# Side-chain substitutions in a nanobody against a phosphotransferase IIB component

The target was the bacterial ascorbate-specific phosphotransferase enzyme IIB component.

Target sequence: MKIMAVCGSGLGSSFMMEMNIKKVLAKLGVEAEVSHTDLSSVVADDADLFVMAKDIAASSNVPKEKLIVVKNIVGLAEFEEKLTAYFNQ

Starting nanobody, numbered sequentially: EVQLVESGGGLVQPGGSLRLSCAASGFTGIGYYLGWFRQAPGQEREFVAWILIIDGKTYYSDSAKGRFTISRDNAKNTVYLQMNSLKPEDTGVYFCAKRSFLIKDPNEASSWGQGTQVTVSS

Backbone model:
């Protein structure tokens, strides 16, 4: 399983999102390859799941079922809430 | 609400093949397993196969390995069980099942279909 973090605010923000995702997955016991990229490099088939900042999600062609949108890329709580809900459906 | 609707069951001779389908609805996303269990008369349901919808990874019981193949069509929100080299011991009701990704026990399911009858007899 491959998860990709995407943010429009530059590589530092995408990397921060990647680190938050890795922390949450470790807590959930989920194994995945986690990476990051910018919006211009996004290809829907390059990952199984995308986690995107809210400000760029509407511009994405990624199918909704493969997409998690976050508002606060700095805090861990939103990542934990949304990833847990996604994998606990 | 979650709905799982099976089809494709029937009567087949030993050595024959069947393909079961399960159409899934009432939920979104791809972070779960879909799969198959079966129940022979007088027996408990037993695990047959799972497919993880997000990445397509498959898991089989010992009795299914080599003869049965689970597959997915995400565009149709449907999973299939291709059953080859069928034996009388494969007779039973086959149930589509859903399991949360966070549930690690392959014998556990959170939702079930109504089942489809498979009969392997001369």
């Amino acid at each position: 399983m491959k998860i990709m973090a995407v943010c429009g605010s530059g590589l530092g923000s995408s990397f921060m999102m990647e680190m938050n995702i890795k922390k949450v997955l470790a807590k959930l016991g989920v194994e995945a390859e986690v990476s990051h990229t910018d919006l211009s490099s996004v290809v829907a088939d390059d990952a199984d799941l995308f986690v995107m900042a809210k400000d760029i999600a509407a511009s994405s062609n990624v199918p909704k079922e493969k997409l998690i949108v976050v508002k606060n890329i700095v805090g861990l709580a939103e990542f934990e809430e949304k990833l847990t809900a996604y994998f606990n459906q | 609400e979650v709905q799982l609707v099976e089809s494709g069951g029937g009567l087949v001779q030993p050595g024959g093949s069947l393909r079961l389908s399960c159409a899934a609805s009432g939920f979104t996303g791809i972070g779960y397993y879909l799969g198959w269990f079966r129940q022979a008369p007088g027996q408990e349901r037993e695990f047959v196969a799972w497919i993880l919808i997000i990445d397509g990874k498959t898991y089989y019981s010992d009795s299914a390995k080599g003869r049965f193949t689970i597959s997915r069509d995400n565009a149709k929100n449907t999973v299939y069980l291709q059953m080859n080299s069928l034996k009388p011991e494969d007779t039973g009701v086959y149930f589509c099942a859903k399991r949360s990704f966070l549930i690690k026990d392959p014998n556990e399911a959170s939702s079930w279909g109504q089942g489809t009858q498979v009969t392997v007899s001369s």

All structures and effects on binding described here were computed predictions, not measurements.

## CDR3 and CDR1 at the target's C-terminus

The first variant, Leu102Val in CDR3, had far lower predicted affinity than the start, which remained the incumbent. Leucine had rested against target Phe87 and Asn88, with a main-chain hydrogen bond to Phe87. With valine, the complex could not be modelled reliably, perhaps because the shorter side chain could not reach that surface.

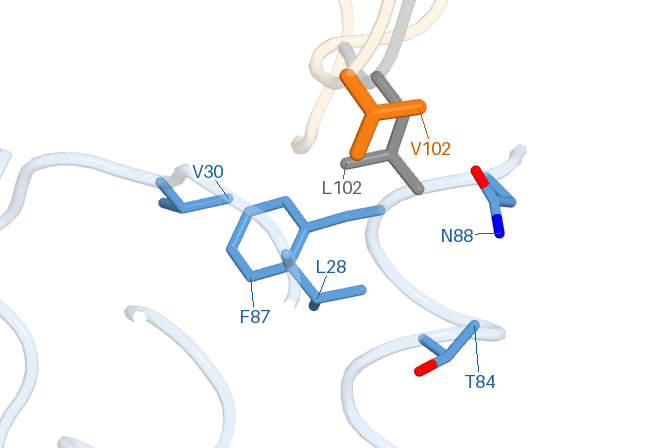
Leu102Val near target Phe87 and Asn88, with the old side chain gray, the new one orange and target residues blue. Only one of the repeated predictions is pictured each time, with dashes for its possible hydrogen bonds; only those that persist from model to model count as bonds in the text.

Gly29Ser, in CDR1, was predicted to be beneficial and became the incumbent. Glycine had only grazed target Glu65, Tyr86 and Gln89. Serine lay against Tyr86, hydrogen-bonded to its backbone, and used its own backbone to bond to Gln89, which also gained a bond from binder Thr28. A small hydroxyl side chain apparently helped anchor the loop.

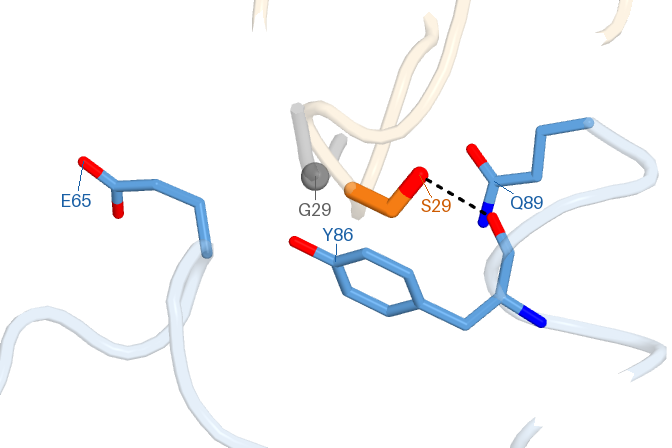
Gly29Ser beside target Glu65, Tyr86 and Gln89.

Phe101Leu raised predicted affinity and was carried forward. This CDR3 residue kept its contacts with target Val30 and Phe87 and its main-chain bond to Phe87, while giving up target Met1. The hydrophobic patch evidently needed no aromatic ring, although the contacts did not explain the gain.

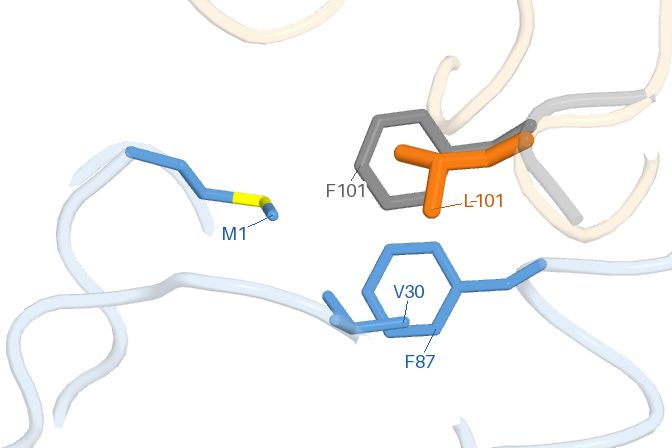
Phe101Leu among target Met1, Val30 and Phe87.

Together, Leu101Ala and Leu102Ile were predicted to be neutral, and they were not kept. Alanine held on to target Phe87 but lost Val30, while isoleucine added target Leu28 to the existing Phe87 and Asn88 contacts. Elsewhere, binder Ile54 gained target Tyr86 and binder Ile30 lost target Lys66. Gains and losses may have cancelled.

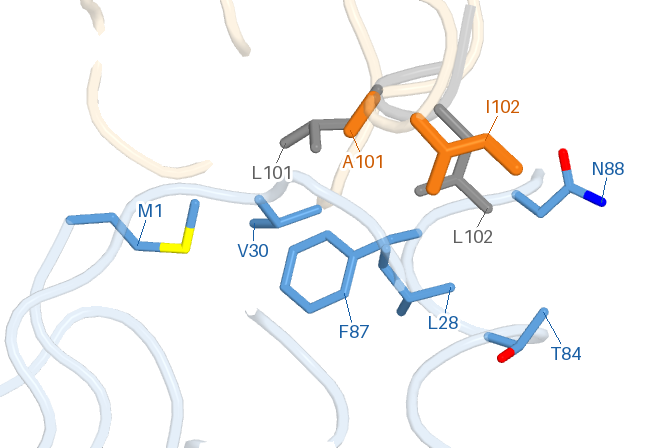
Leu101Ala and Leu102Ile with target Leu28, Val30, Phe87 and Asn88.

With Ser29Tyr, predicted affinity fell far below the incumbent's. Serine had hydrogen-bonded to target Tyr86 and Gln89, whereas the variant yielded no trustworthy binding arrangement. Losing the small hydroxyl side chain may have mattered in this background, but there were no new contacts to show why.

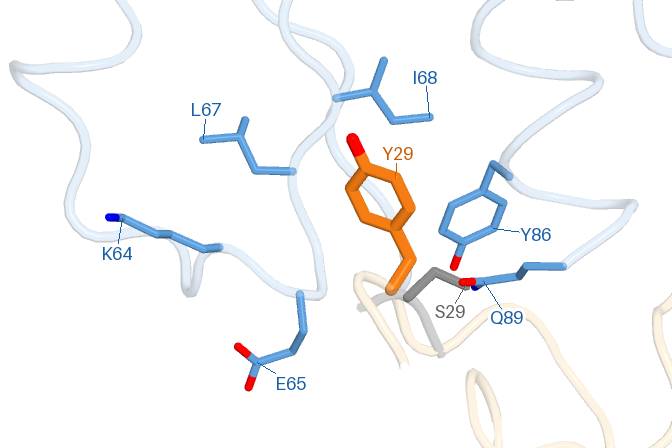
Ser29Tyr near target Glu65, Tyr86 and Gln89.

## Around target Met1, Asp48 and Asn88

Ile54Lys, in CDR2, was predicted to be strongly deleterious. Isoleucine's packing against target Met1 and Asp48 gave way to a salt bridge with Asp48. Binder Asp55 also lost its bond to the Met1 backbone, and binder Ile30 moved from target Glu65 and Lys66 to Asp48. The new charge pair probably could not repay the disrupted packing.

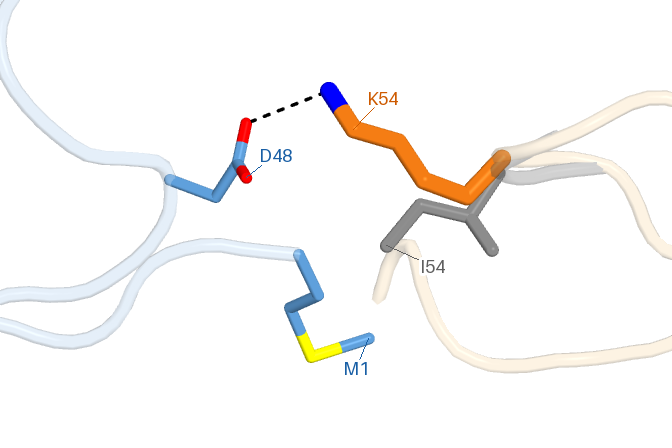
Ile54Lys by target Met1 and Asp48, with the old binder superimposed on the new pose.

Combining Gly31Tyr with Ser100Thr gave much lower predicted affinity. Where glycine had hardly met the target, tyrosine contacted its Met1, Asp48, Leu49, Tyr86 and Phe87 and bonded to the Asp48 and Leu49 backbones. Threonine exchanged serine's bond to the target Phe87 backbone for one to Asn88. Binder Ser29 and Ile30 both lost their bonds to Tyr86, suggesting that the added contacts displaced more useful ones.

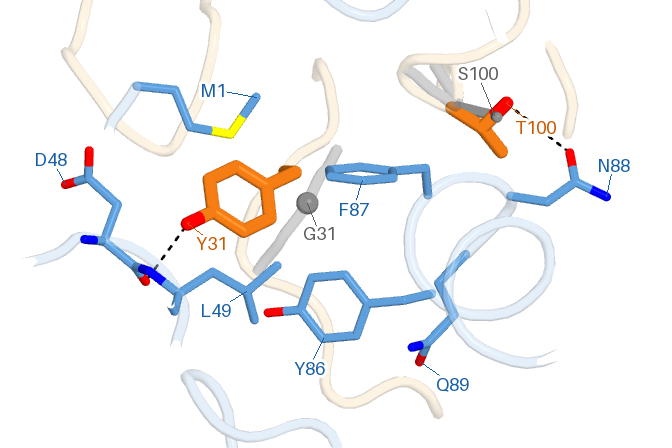
Gly31Tyr and Ser100Thr with target Asp48, Leu49, Tyr86, Phe87 and Asn88.

The variant carrying Ile54Tyr and Ser100Val was also predicted to be strongly deleterious. Tyrosine kept target Met1 but not Asp48, and binder Asp55 lost its bond to Met1. Valine touched target Asn88 and Gln89 but had no hydroxyl for the Phe87 backbone. Either substitution could have been responsible.

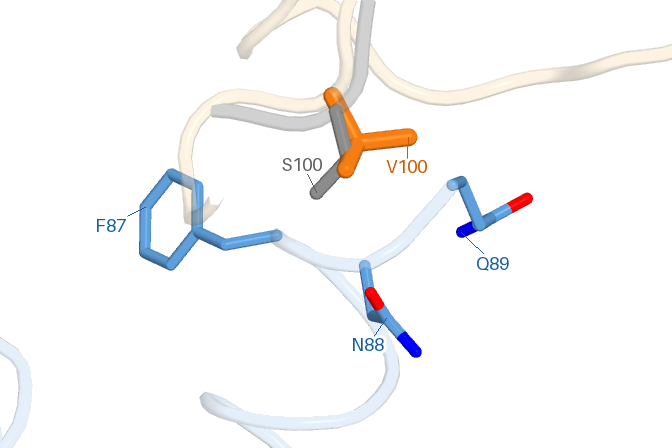
Ser100Val beside target Phe87, Asn88 and Gln89.

Predicted affinity dropped steeply for Ser100Tyr with Leu102Asn. Both original residues had engaged target Phe87 and Asn88, and the variant could not be placed with confidence. Added bulk at 100 and lost hydrophobicity at 102 were both plausible causes.

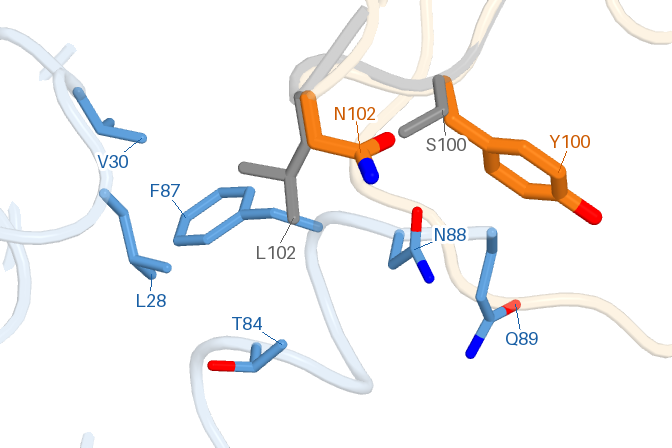
Ser100Tyr and Leu102Asn near target Phe87 and Asn88, with the variant overlaid on the earlier pose.

## The Glu65 and Phe87 sides of the target

Ile30Thr lowered predicted affinity. Threonine preserved the contact with target Glu65 and the backbone bond to target Tyr86, and even added a hydrogen bond to Tyr86, but it no longer reached target Lys66. A longer nonpolar side chain seemed more useful here, possibly because glutamate and lysine offer hydrocarbon stems to lean on.

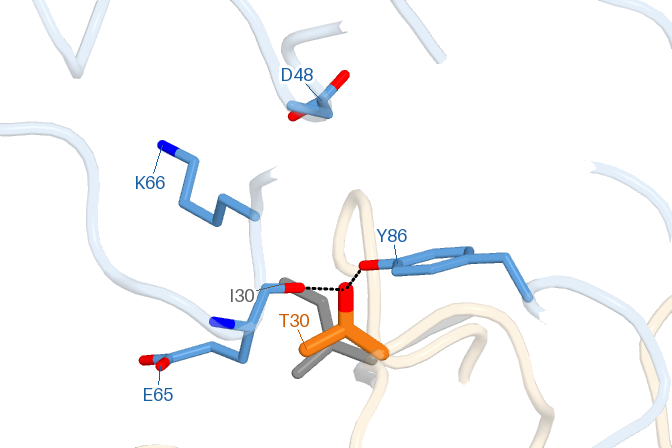
Ile30Thr with target Glu65, Lys66 and Tyr86.

Leu102Phe was predicted to be highly deleterious. Leucine had fitted against target Phe87 and Asn88, but phenylalanine gave no dependable model. Taken with the valine variant, this suggested a site sensitive to both size and shape, where hydrophobicity alone was insufficient.

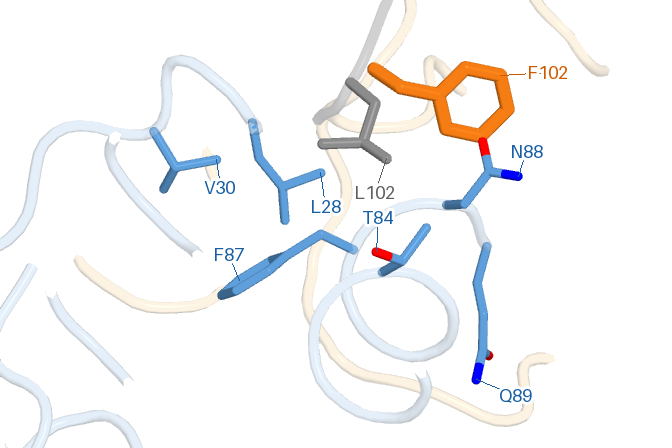
Leu102Phe overlaid on the earlier pose, near target Leu28, Phe87 and Asn88.

Ile30Met with Leu101Met gave higher predicted affinity, and this variant became the incumbent. Binder Met30 retained isoleucine's partners, while Met101 traded target Val30 for Met1 and kept Phe87. Binder Phe27, Ser29 and Tyr32 gained interactions with target Gln89, although Ser100 lost its bond to the Phe87 backbone. Flexible methionines may have let the loops settle differently, but neither could be credited alone.

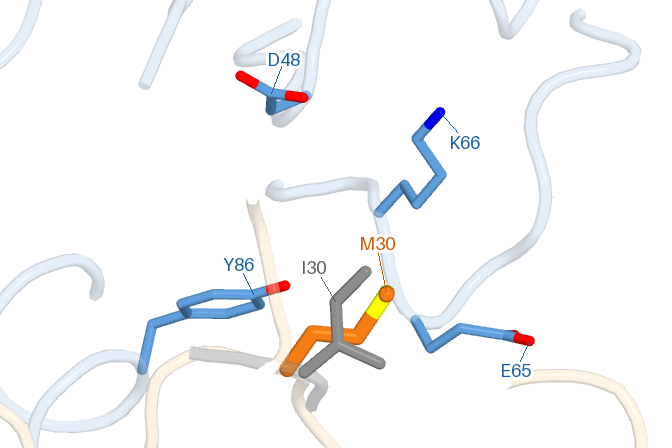
Ile30Met beside target Asp48, Glu65, Lys66 and Tyr86.

For Lys104Tyr, in CDR3, predicted affinity was lower than the new incumbent's. Lysine's hydrogen bond to the backbone of target Gly29 was replaced by one to that of target Leu28, and binder Leu102 lost its contact with Leu28. The rigid ring may have disturbed that neighbouring packing.

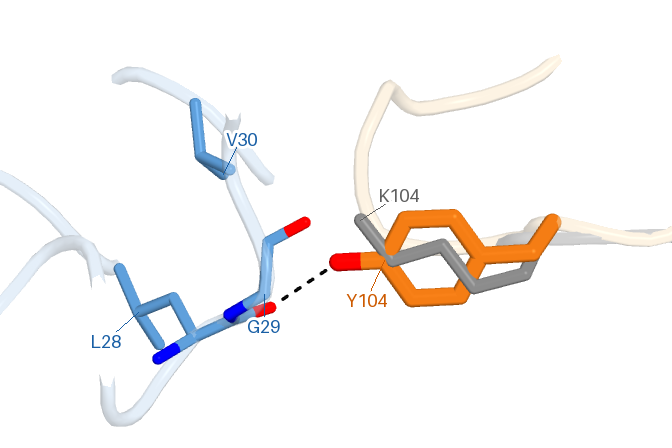
Lys104Tyr near target Leu28, Gly29 and Val30.

## CDR1 and the target's terminal Gln89

Gly31Val plus Lys98Thr was predicted to be strongly deleterious. Valine pressed against target Tyr86 and Phe87, which glycine had only brushed, and binder Met30 lost its backbone bond to Tyr86. Threonine did not replace lysine's bond to the target Gln89 backbone. Crowding at 31, lost reach at 98, or both could account for the drop.

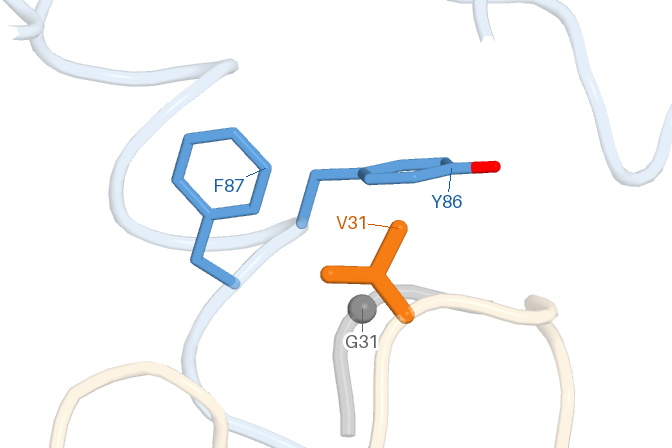
Gly31Val beside target Tyr86 and Phe87.

Thr28Tyr and Ser29Met together sharply reduced predicted affinity. Both original residues had bonded to target Gln89 through side chain and backbone, and serine also to the target Tyr86 backbone. No convincing complex emerged, perhaps because the larger residues could not sustain this polar network.

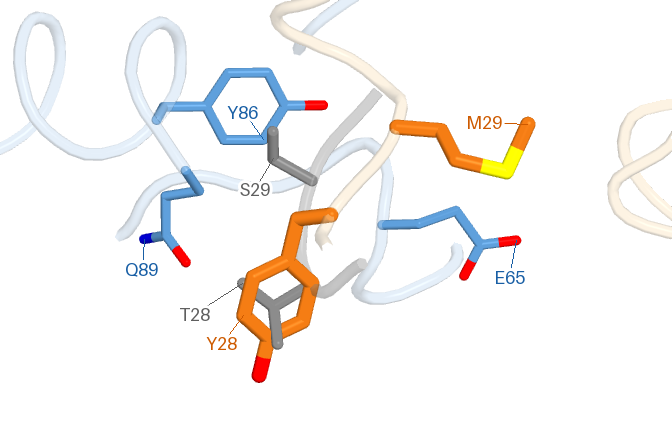
Thr28Tyr and Ser29Met near target Glu65, Tyr86 and Gln89.

Pairing Gly31Asn with Met101Leu left predicted affinity far lower. Glycine had sat lightly against the target's C-terminus and methionine had contacted target Met1 and Phe87; the variant's placement was uncertain. Leucine had served at 101 earlier, making Asn31 the likelier cause, though it was never tested alone.

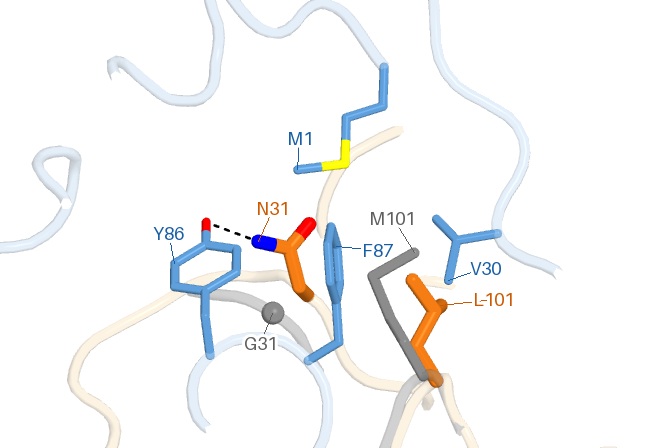
Gly31Asn and Met101Leu with target Met1, Val30, Tyr86 and Phe87.

Gly26Gln was predicted to be neutral, so the incumbent stayed. Glycine had scarcely reached target Gln89, and glutamine found no lasting partner, as might be expected at the interface's edge. Binder Thr28 lost its backbone bond to Gln89 and binder Asp55 approached the like-charged target Asp48, without evident cost.

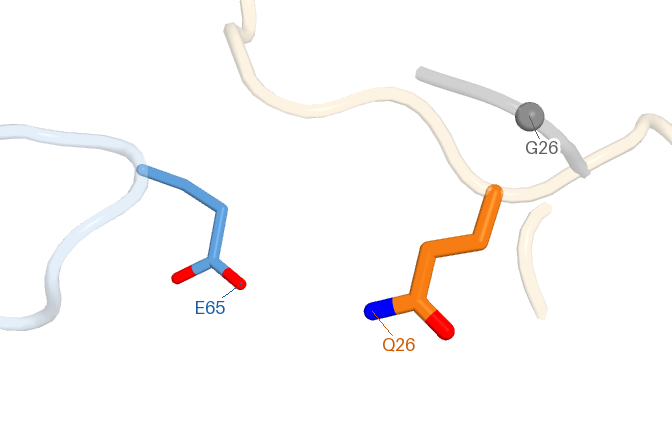
Gly26Gln with target Glu65.

Ser29Tyr, now tried on the incumbent with Met30 and Met101, left predicted affinity essentially unchanged and was not adopted. Tyrosine lay against target Tyr86 and Gln89 and kept the backbone bond to Gln89, perhaps offsetting the lost side-chain bonds of binder Ser29 and Thr28. The same substitution had been strongly deleterious in the earlier prediction, so its effect depended on the surrounding sequence.

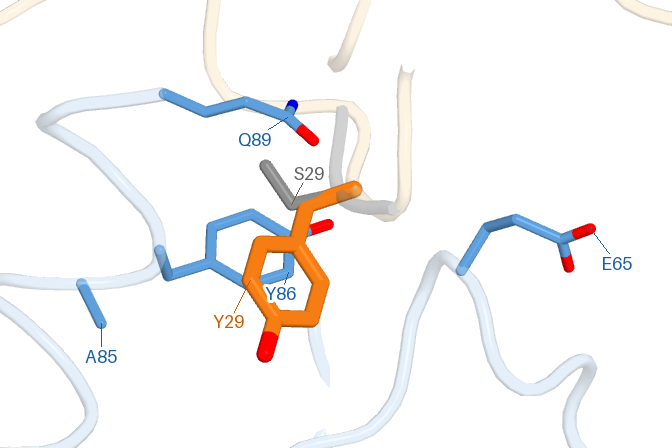
Ser29Tyr beside target Glu65, Ala85, Tyr86 and Gln89.

## The interface as a whole

The best design carried Gly29Ser, Ile30Met and Phe101Met, the last by way of leucine. Its predicted affinity was far higher than the start's, and its interface was modelled with confidence.

Final sequence: EVQLVESGGGLVQPGGSLRLSCAASGFTSMGYYLGWFRQAPGQEREFVAWILIIDGKTYYSDSAKGRFTISRDNAKNTVYLQMNSLKPEDTGVYFCAKRSMLIKDPNEASSWGQGTQVTVSS

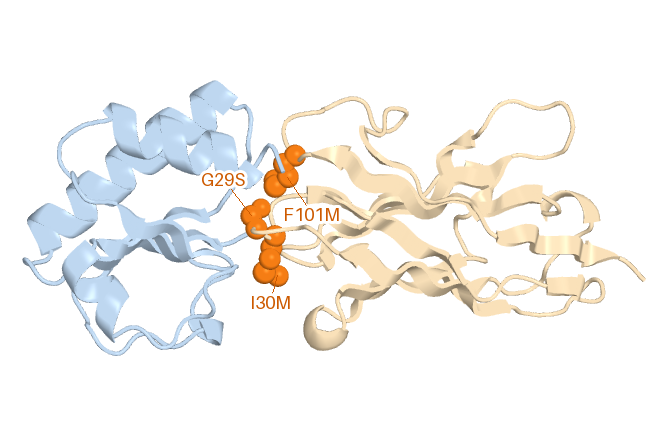
The final complex, with the target pale blue, the binder pale orange and side chains differing from the start as orange spheres.

The predictions favored a binder that held the target's C-terminal stretch, Tyr86 to Gln89, with CDR1 and CDR3. In CDR1, that meant small hydrogen-bonding residues at 28 and 29, a long nonpolar side chain at 30, and probably glycine at 31, whose replacements all fared badly but always came with a second substitution. In CDR3, they favored methionine or leucine at 101 and leucine at 102 against target Phe87, with lysine at 104 reaching the target backbone. Binder Lys98 and Ser100 also seemed worth keeping, on evidence from paired substitutions only. In CDR2, isoleucine at 54 suited target Met1 and Asp48.

The predictions disfavored valine or phenylalanine at 102, lysine at 54, threonine at 30 and tyrosine at 104. More generally, they argued against adding a hydrogen bond or salt bridge at the expense of existing packing.